Designing a minibinder for a bacterial Mrr-like domain

The starting design is a helical minibinder of 93 residues: QKLSKAEIKAIVRDIFFNAIDYAEENEDEDDEEDSEEAVNNFFDQAAFFLEENADDKEKVEEIEKASDELSEDPEEQLEKYFEYVMKILEKDQ

Its target is a bacterial restriction system protein containing an Mrr-like N-terminal domain: MAMPDFQAVMLPLLTLVSDGKEYRFRDVVETLAQHFELSEEERLELLPSGKAPEFANRVGWATTHLSKARLIERPRRGYLRITERGLSLPGKDRSS

Here is the predicted structure of the unmutated complex.
């Protein structure tokens, strides 16, 4: 699969943490890399300007946007957890 | 393959400036929230990068522990945390 932009990462990330448990940021990155079928090279690829690894950077931005929307929180630095607001999203309650 | 110490420090510095750019881009809102998110963003990416590339779990743990002891002033916190990380990366042990 192609490298996702951070917006494409947001829903899978929220789904991953939707069981209400705490997740380490790096475990989220690893799990999402598998979800998007990224190669080992893509997981470690730096941004063109020599900035942070590209995929981890996109997961970081997805995390930031979800946190600002109050859908996830950080129980401690380096860890993520879904909030009550995140759990109340309409798409997970019923099959019809 | 293995990155040199200088390369590791350069990439950690780039991660820091990425976090600063985020805080500056969003300053129209609550600066305190943007500064705290900048610290969290920097920590998340730096810890991930260092664990993958520095091969030194003790340094990653020290960096995480230091983040719990920083001042509560978010604006001051980011710069102090970056300085701690760079100081830890300079150590030869």
């Amino acid at each position: 699969m192609a490298m996702p932009d951070f917006q494409a990462v947001m829903l899978p990330l929220l789904t991953l943490v939707s069981d209400g448990k705490e997740y380490r940021f790096r475990d989220v990155v690893e799990t999402l890399a598998q979800h998007f079928e990224l190669s080992e090279e893509e997981r470690l690829e730096l941004l063109p300007s020599g900035k942070a690894p590209e995929f981890a950077n996109r997961v970081g931005w997805a995390t930031t946007h979800l946190s600002k929307a109050r859908l996830i929180e950080r129980p401690r630095r380096g860890y993520l957890r879904i909030t009550e607001r995140g759990l109340s999203l309409p798409g997970k309650d019923r099959s019809s | 393959q293995k990155l040199s110490k200088a390369e590791i420090k350069a990439i950690v510095r780039d991660i820091f400036f990425n976090a600063i750019d985020y805080a500056e881009e969003n300053e129209d809102e609550d600066d305190e929230e943007d500064s705290e998110e900048a610290v969290n963003n920097f920590f998340d990416q730096a810890a991930f990068f260092l664990e993958e590339n520095a091969d030194d779990k003790e340094k990653v743990e020290e960096i995480e522990k230091a983040s719990d002891e920083l001042s509560e002033d978010p604006e001051e916190q980011l710069e102090k945390y970056f300085e701690y990380v760079m100081k830890i990366l300079e150590k030869d042990q």

All structures and binding outcomes here are computed predictions, not measurements.

The binder lays its second helix across the target. Along it, acidic E33, D34, E37 and D44 meet the target's basic K68, R70 and R74, while N41 hydrogen bonds to target T64. Farther on, F48 rests against target F25, R26, V29 and A56, and E51 pairs with target R24 and R26. The first helix adds support, setting I15 against target A52 and Y22 against target W61 and T64.

1. Does the variant with I11V and F48Y gain or lose affinity? It gains predicted affinity and becomes the working design. On the first helix, valine settles against target G50 and K51, where isoleucine only grazed G50. Tyrosine keeps an aromatic ring against the same neighbors as phenylalanine. A snugger fit at position 11 may help, but either replacement could be responsible.

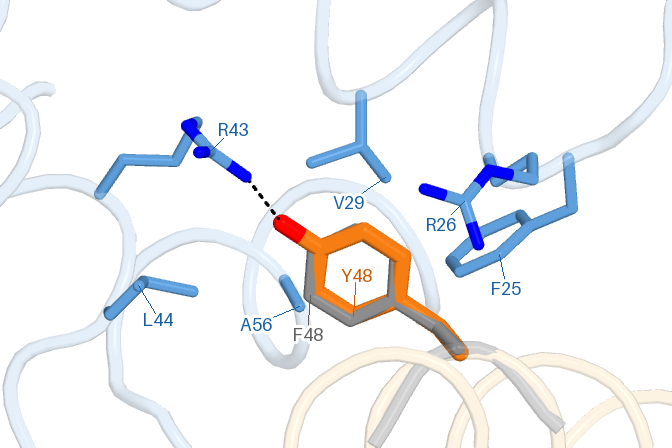
F48Y beside target F25, R26, V29 and A56, with the old side chain gray, the new one orange and target residues blue. These views use one predicted model apiece and draw its polar contacts as dashes; the text follows the consensus of the predictions, so the two can differ.

2. Would swapping in E37R, N41D, Y48I and E51D improve the working design? No, it is a large predicted setback, with no reliable placement on the target. Arginine puts a positive charge where E37 paired with target R74, and isoleucine removes the ring beside target F25. Both are plausible causes.

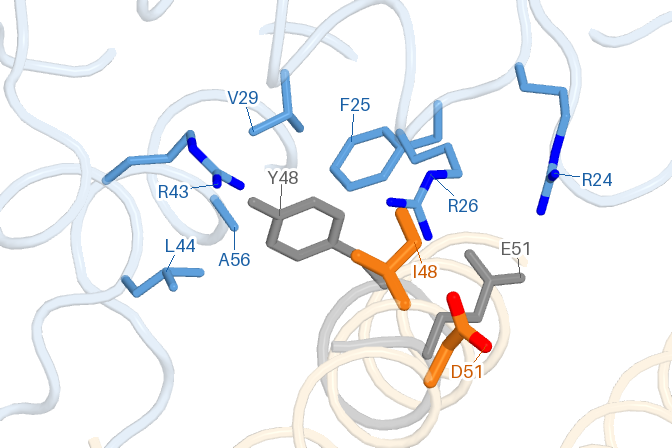
Y48I and E51D overlaid on the earlier design's pose, near target R24, F25 and R26.

3. Would ordering D34F with N40D give us a better binder? No, the prediction is a worse one. D40 forms salt bridges with target R74 and R77, where asparagine hydrogen bonded to R77. But F34 gives up a salt bridge to target K68 and finds no lasting partner, a loss that may outweigh the new pairings.

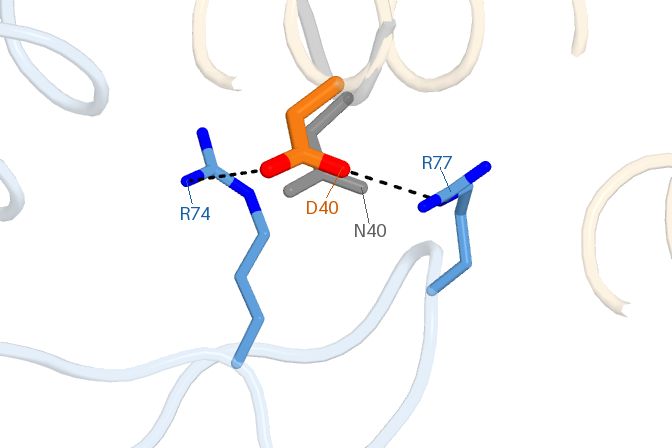
N40D with target R74 and R77.

4. Would N41M, D44E and D68K disrupt binding? Yes, predicted binding is badly disrupted, and the complex becomes uncertain. Methionine cannot reproduce N41's hydrogen bonds to target T64 and the G60 backbone, while glutamate may be too long for D44's place between target F25 and R74. Binder D68 had no stable contact to lose.

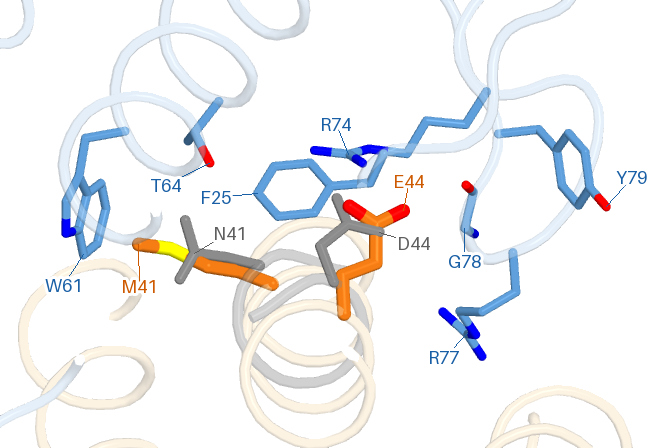
D44E and N41M overlaid on the earlier design's pose, near target F25, W61, T64 and R74.

5. Do L3P, D44F, F49Y and E64A damage the interface? Yes, binding is expected to suffer greatly, and no dependable pose emerges. Losing D44's salt bridge to target R74 is a likely factor, although the replacements also alter L3, which touched target L46, and F49, which lay against target P53.

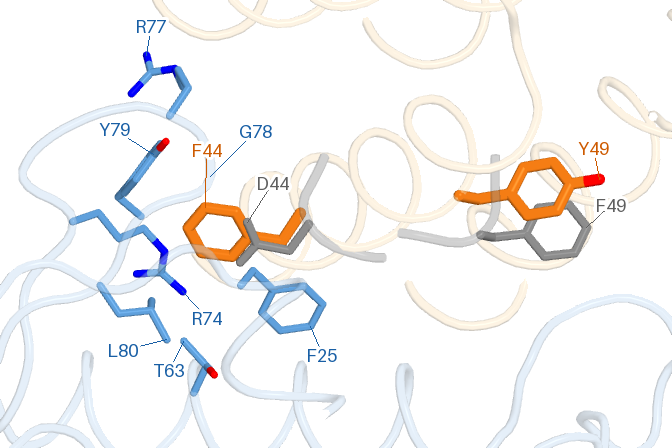
D44F and F49Y, with target F25, T63 and R74.

6. Does affinity rise or fall with V11L, E29D and V39I? Predicted affinity falls sharply. Leucine shifts from target G50 and K51 to K51 and A52, the shorter D29 loses a loop's salt bridge to target K68, and I39 loses a faint touch on target R77. Binder N41 also drops its hydrogen bond to target G60 and its contact with W61, so several small losses may add up.

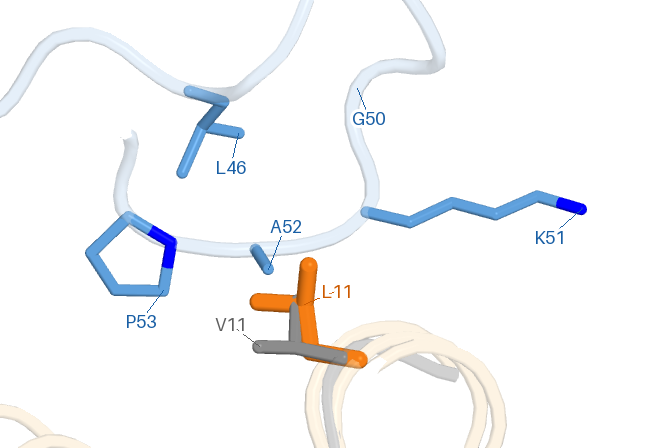
V11L beside target G50, K51 and A52.

7. Would switching to V11I and Y22F be an improvement? No, it is predicted to be a lateral change, so the working design stays. Isoleucine adds a contact with target L47, and phenylalanine keeps target W61 and T64 while reaching H65 and K68. The extra contacts bring no net benefit, but Y22's hydroxyl seems dispensable here.

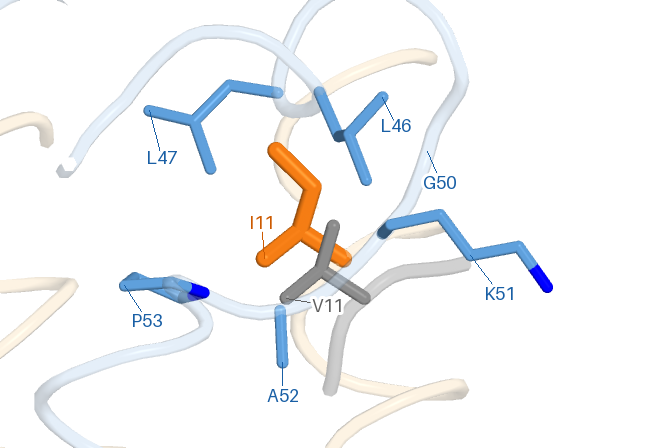
V11I beside target L47, G50 and K51.

8. Would E33D, V39I, N41T and F43M make a better binder? No, a far worse one is predicted, without a trustworthy pose. Threonine is polar but may be too short for N41's hydrogen bonds. The variant also shortens the acid that paired with target R70 and removes the ring against target R77 and G78, so the blame could be shared.

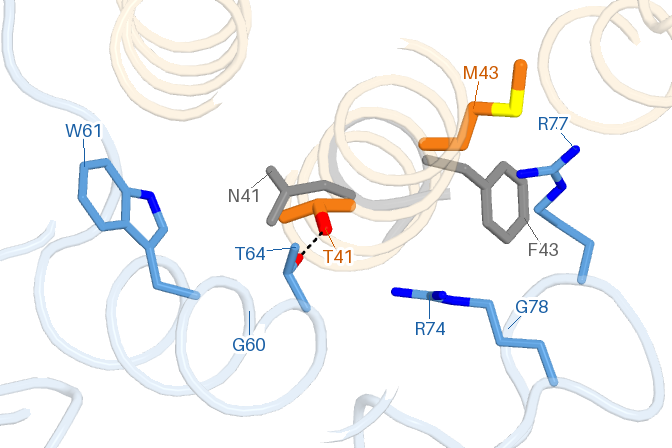
N41T and F43M with target G60, T64, R77 and G78.

9. Would Y22K and E52L disturb binding? Yes, modelled binding weakens. Lysine still touches target W61 but loses T64, and binder N41 loses its contacts with both. Leucine removes E52's repulsion with target E30, along with its salt bridge to target R26. Either the missing ring or the missing acid could matter.

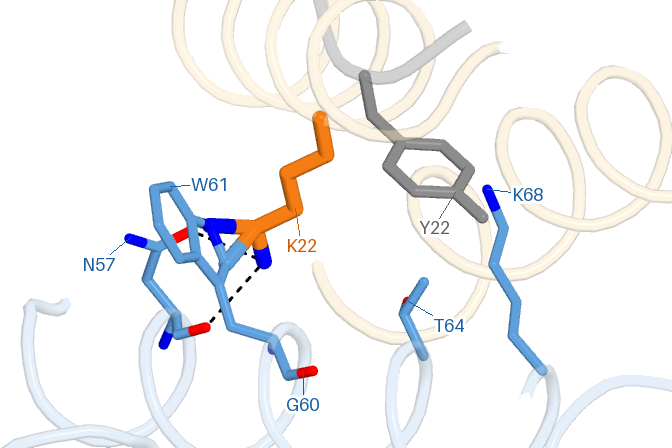
Y22K beside target W61 and T64.

10. Is the interface harmed by N18V, E37N and E51K? Yes, predicted binding suffers heavily, and the binder has no convincing position. N18 made only glancing contacts, so charge is the likelier explanation: N37 cannot form a salt bridge with target R74, and K51 would face the like charges of target R24 and R26.

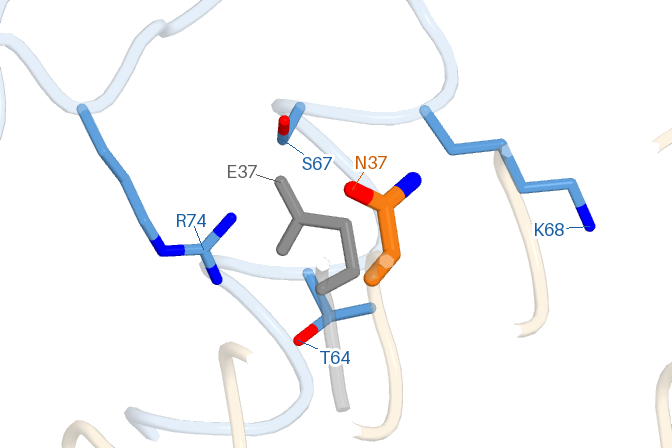
E37N near target S67 and R74.

11. Does the variant with V11A, I15Q and E29D gain or lose affinity? It is predicted to lose a great deal, leaving its placement unresolved. The first two replacements reduce the hydrophobic surface facing the target's G50 to A52 loop. E29D, also present in variant 6, may again leave target K68 out of reach.

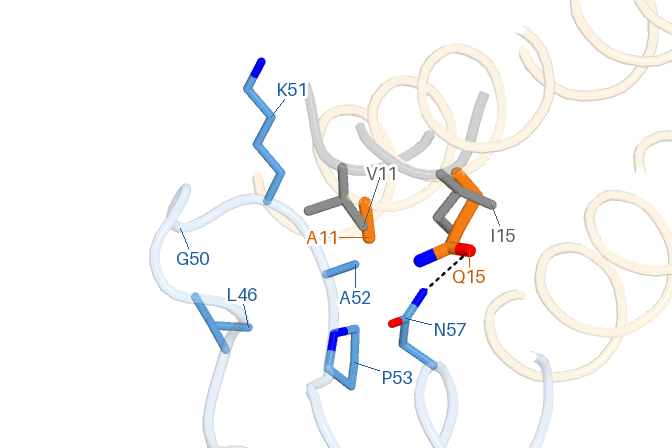
V11A and I15Q beside target G50, K51 and A52.

12. Would adopting E37F, V39L, E51D and D68Q improve the working design? No, the prediction is a major setback. F37 lies against target T64, S67 and K68, and both L39 and Q68 engage target R77. However, the variant loses E37's bonds to target S67 and R74 and E51's salt bridge to target R24. Added packing appears to be a poor substitute for those polar links.

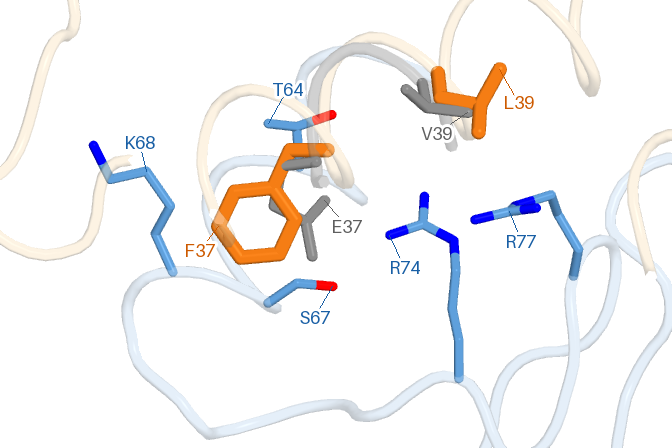
E37F and V39L with target S67, K68, R74 and R77.

13. Would ordering E33K, F43Y, D44S and F49L get us a better binder? No, it is expected to be worse. Y43 and L49 keep their predecessors' neighbors, and K33 trades a salt bridge with target R70 for a hydrogen bond to target S67. S44 still touches target F25 but loses the salt bridge to R74, again suggesting that this aspartate matters.

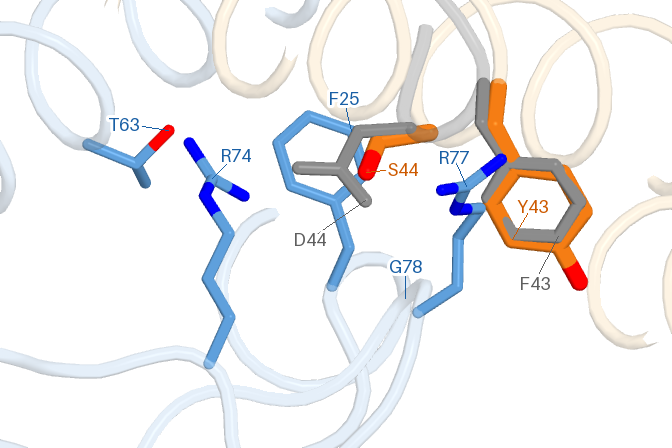
D44S and F43Y with target F25, R74, R77 and G78.

14. Would Y22I, N40T and Y48I disrupt binding? Yes, severely in the prediction, which offers no reliable complex. Two aromatic rings disappear, as does the amide that hydrogen bonded to target R77. Branched isoleucines probably cover the surfaces around target W61 and F25 less well than flat rings do.

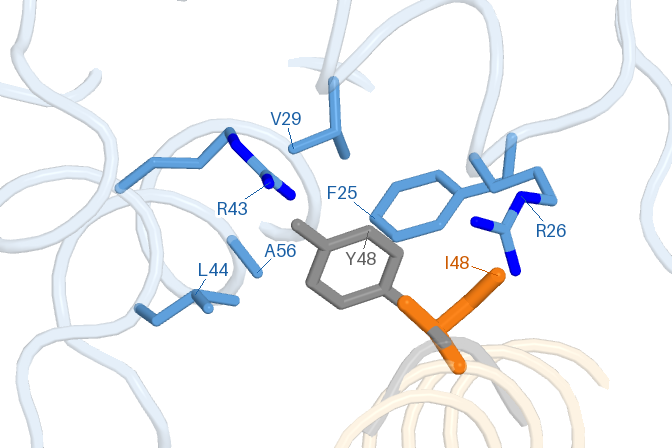
Y48I overlaid on the earlier design's pose, near target F25, R26, V29 and A56.

15. Do V11A, N18Q, E33K and D34H damage the interface? No, predicted binding benefits, and this becomes the working design. Glutamine, one carbon longer than asparagine, hydrogen bonds from the first helix to target N57 and W61, which N18 only brushed. K33 bonds to target S67 and leans on K68. These gains may offset A11's looser contact and the lost salt bridges to target R70 and K68, though no replacement is tested alone.

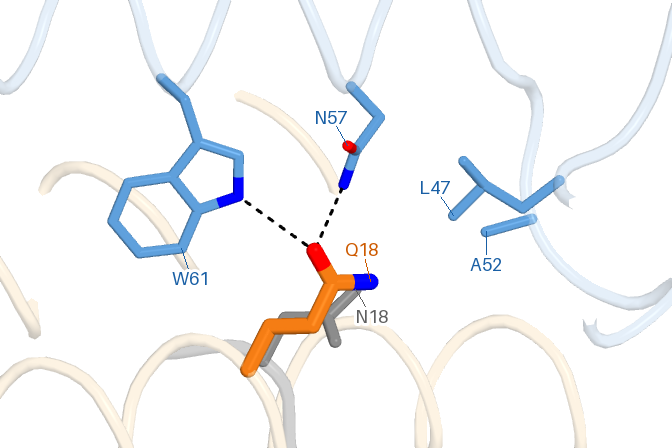
N18Q beside target N57 and W61.

16. Would moving to Y22F, H34F and E36Q be a step forward? No, it is a large predicted setback. F22 retains target W61 and T64, F34 rests on target K68, and Q36 skims target R77. Binder K33 loses its hydrogen bond to target S67, but the contacts hardly explain so large a drop.

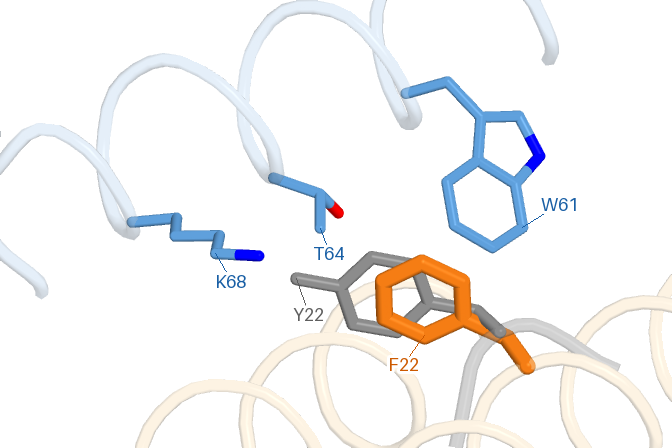
Y22F with target W61, T64 and K68.

17. Would H34F with N40D deliver a better binder? No, the computed result is worse. As in variant 3, D40 pairs with target R74 and R77 while F34 has no steady partner. Binder K33 also lets go of target S67 and K68, and the binder's own S67 loses its backbone hydrogen bond to target R77. The new salt bridges apparently cannot compensate.

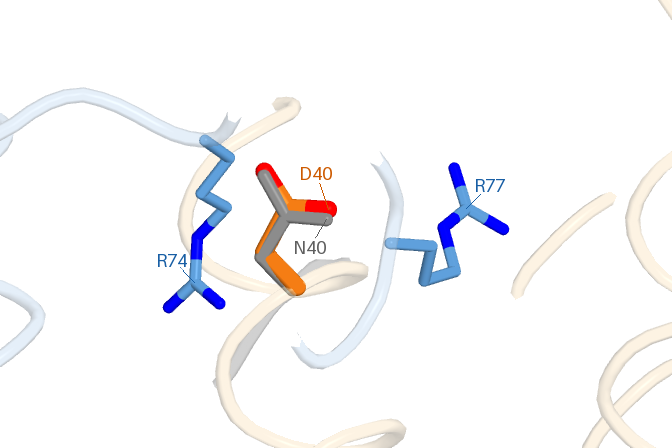
N40D beside target R74 and R77.

18. Would A11V, E36Q and F82Y disrupt binding? No, they enhance predicted binding, and all three are kept. Valine restores the packing against target G50 and K51 that alanine lacked. That is the most visible explanation, since neither Q36 nor Y82, on the fourth helix, holds a target contact, though either could act indirectly.

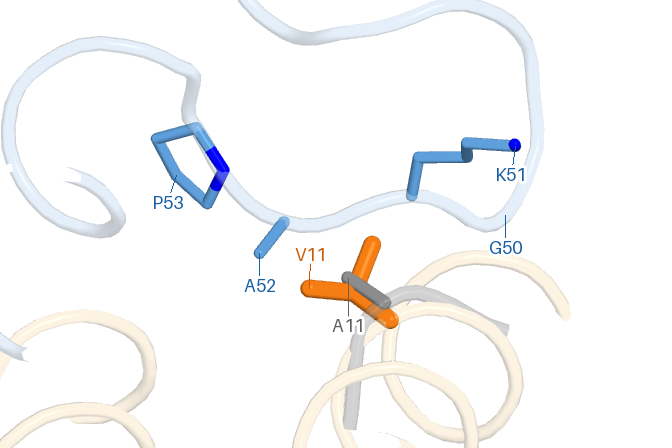
A11V beside target G50, K51 and A52.

Variant 18 is the best design overall, predicted to bind far better than the start. It carries N18Q, E33K, D34H, E36Q, F48Y, F82Y and I11V: QKLSKAEIKAVVRDIFFQAIDYAEENEDEDDEKHSQEAVNNFFDQAAYFLEENADDKEKVEEIEKASDELSEDPEEQLEKYYEYVMKILEKDQ

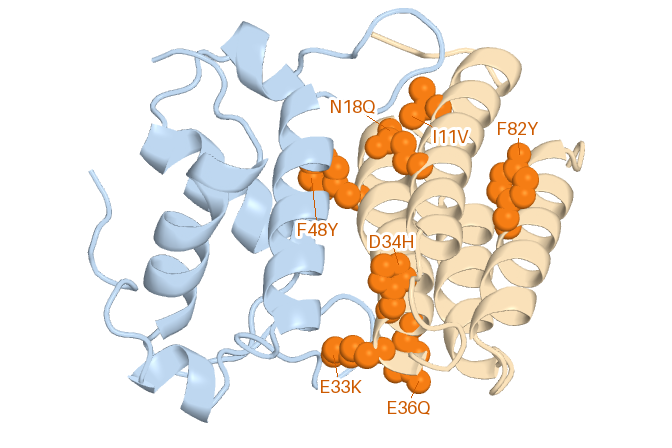
The final complex, with the target pale blue, the binder pale orange and side chains that differ from the start as orange spheres.

For this target, the predictions favor a second helix that combines well-placed acids, amides and rings. Binder E37 and D44 pair with target R74, and E51 with target R24. N40 hydrogen bonds to target R77, and N41 to target G60 and T64. Y48 covers the patch around target F25, flanked by binder F43 and F49. On the first helix, the favored side chains are a compact valine at 11 beside hydrophobic I15, a glutamine at 18 long enough to reach target N57 and W61, and an aromatic ring at 22.

Binder positions 33 and 34 can do without their acids, but every variant with phenylalanine at 34 fares worse. The predictions also discourage replacing E37, N41 or D44, shortening E29 or E51, and removing the rings at 22 and 48. Because the replacements always come in groups, these preferences are inferred from recurring patterns.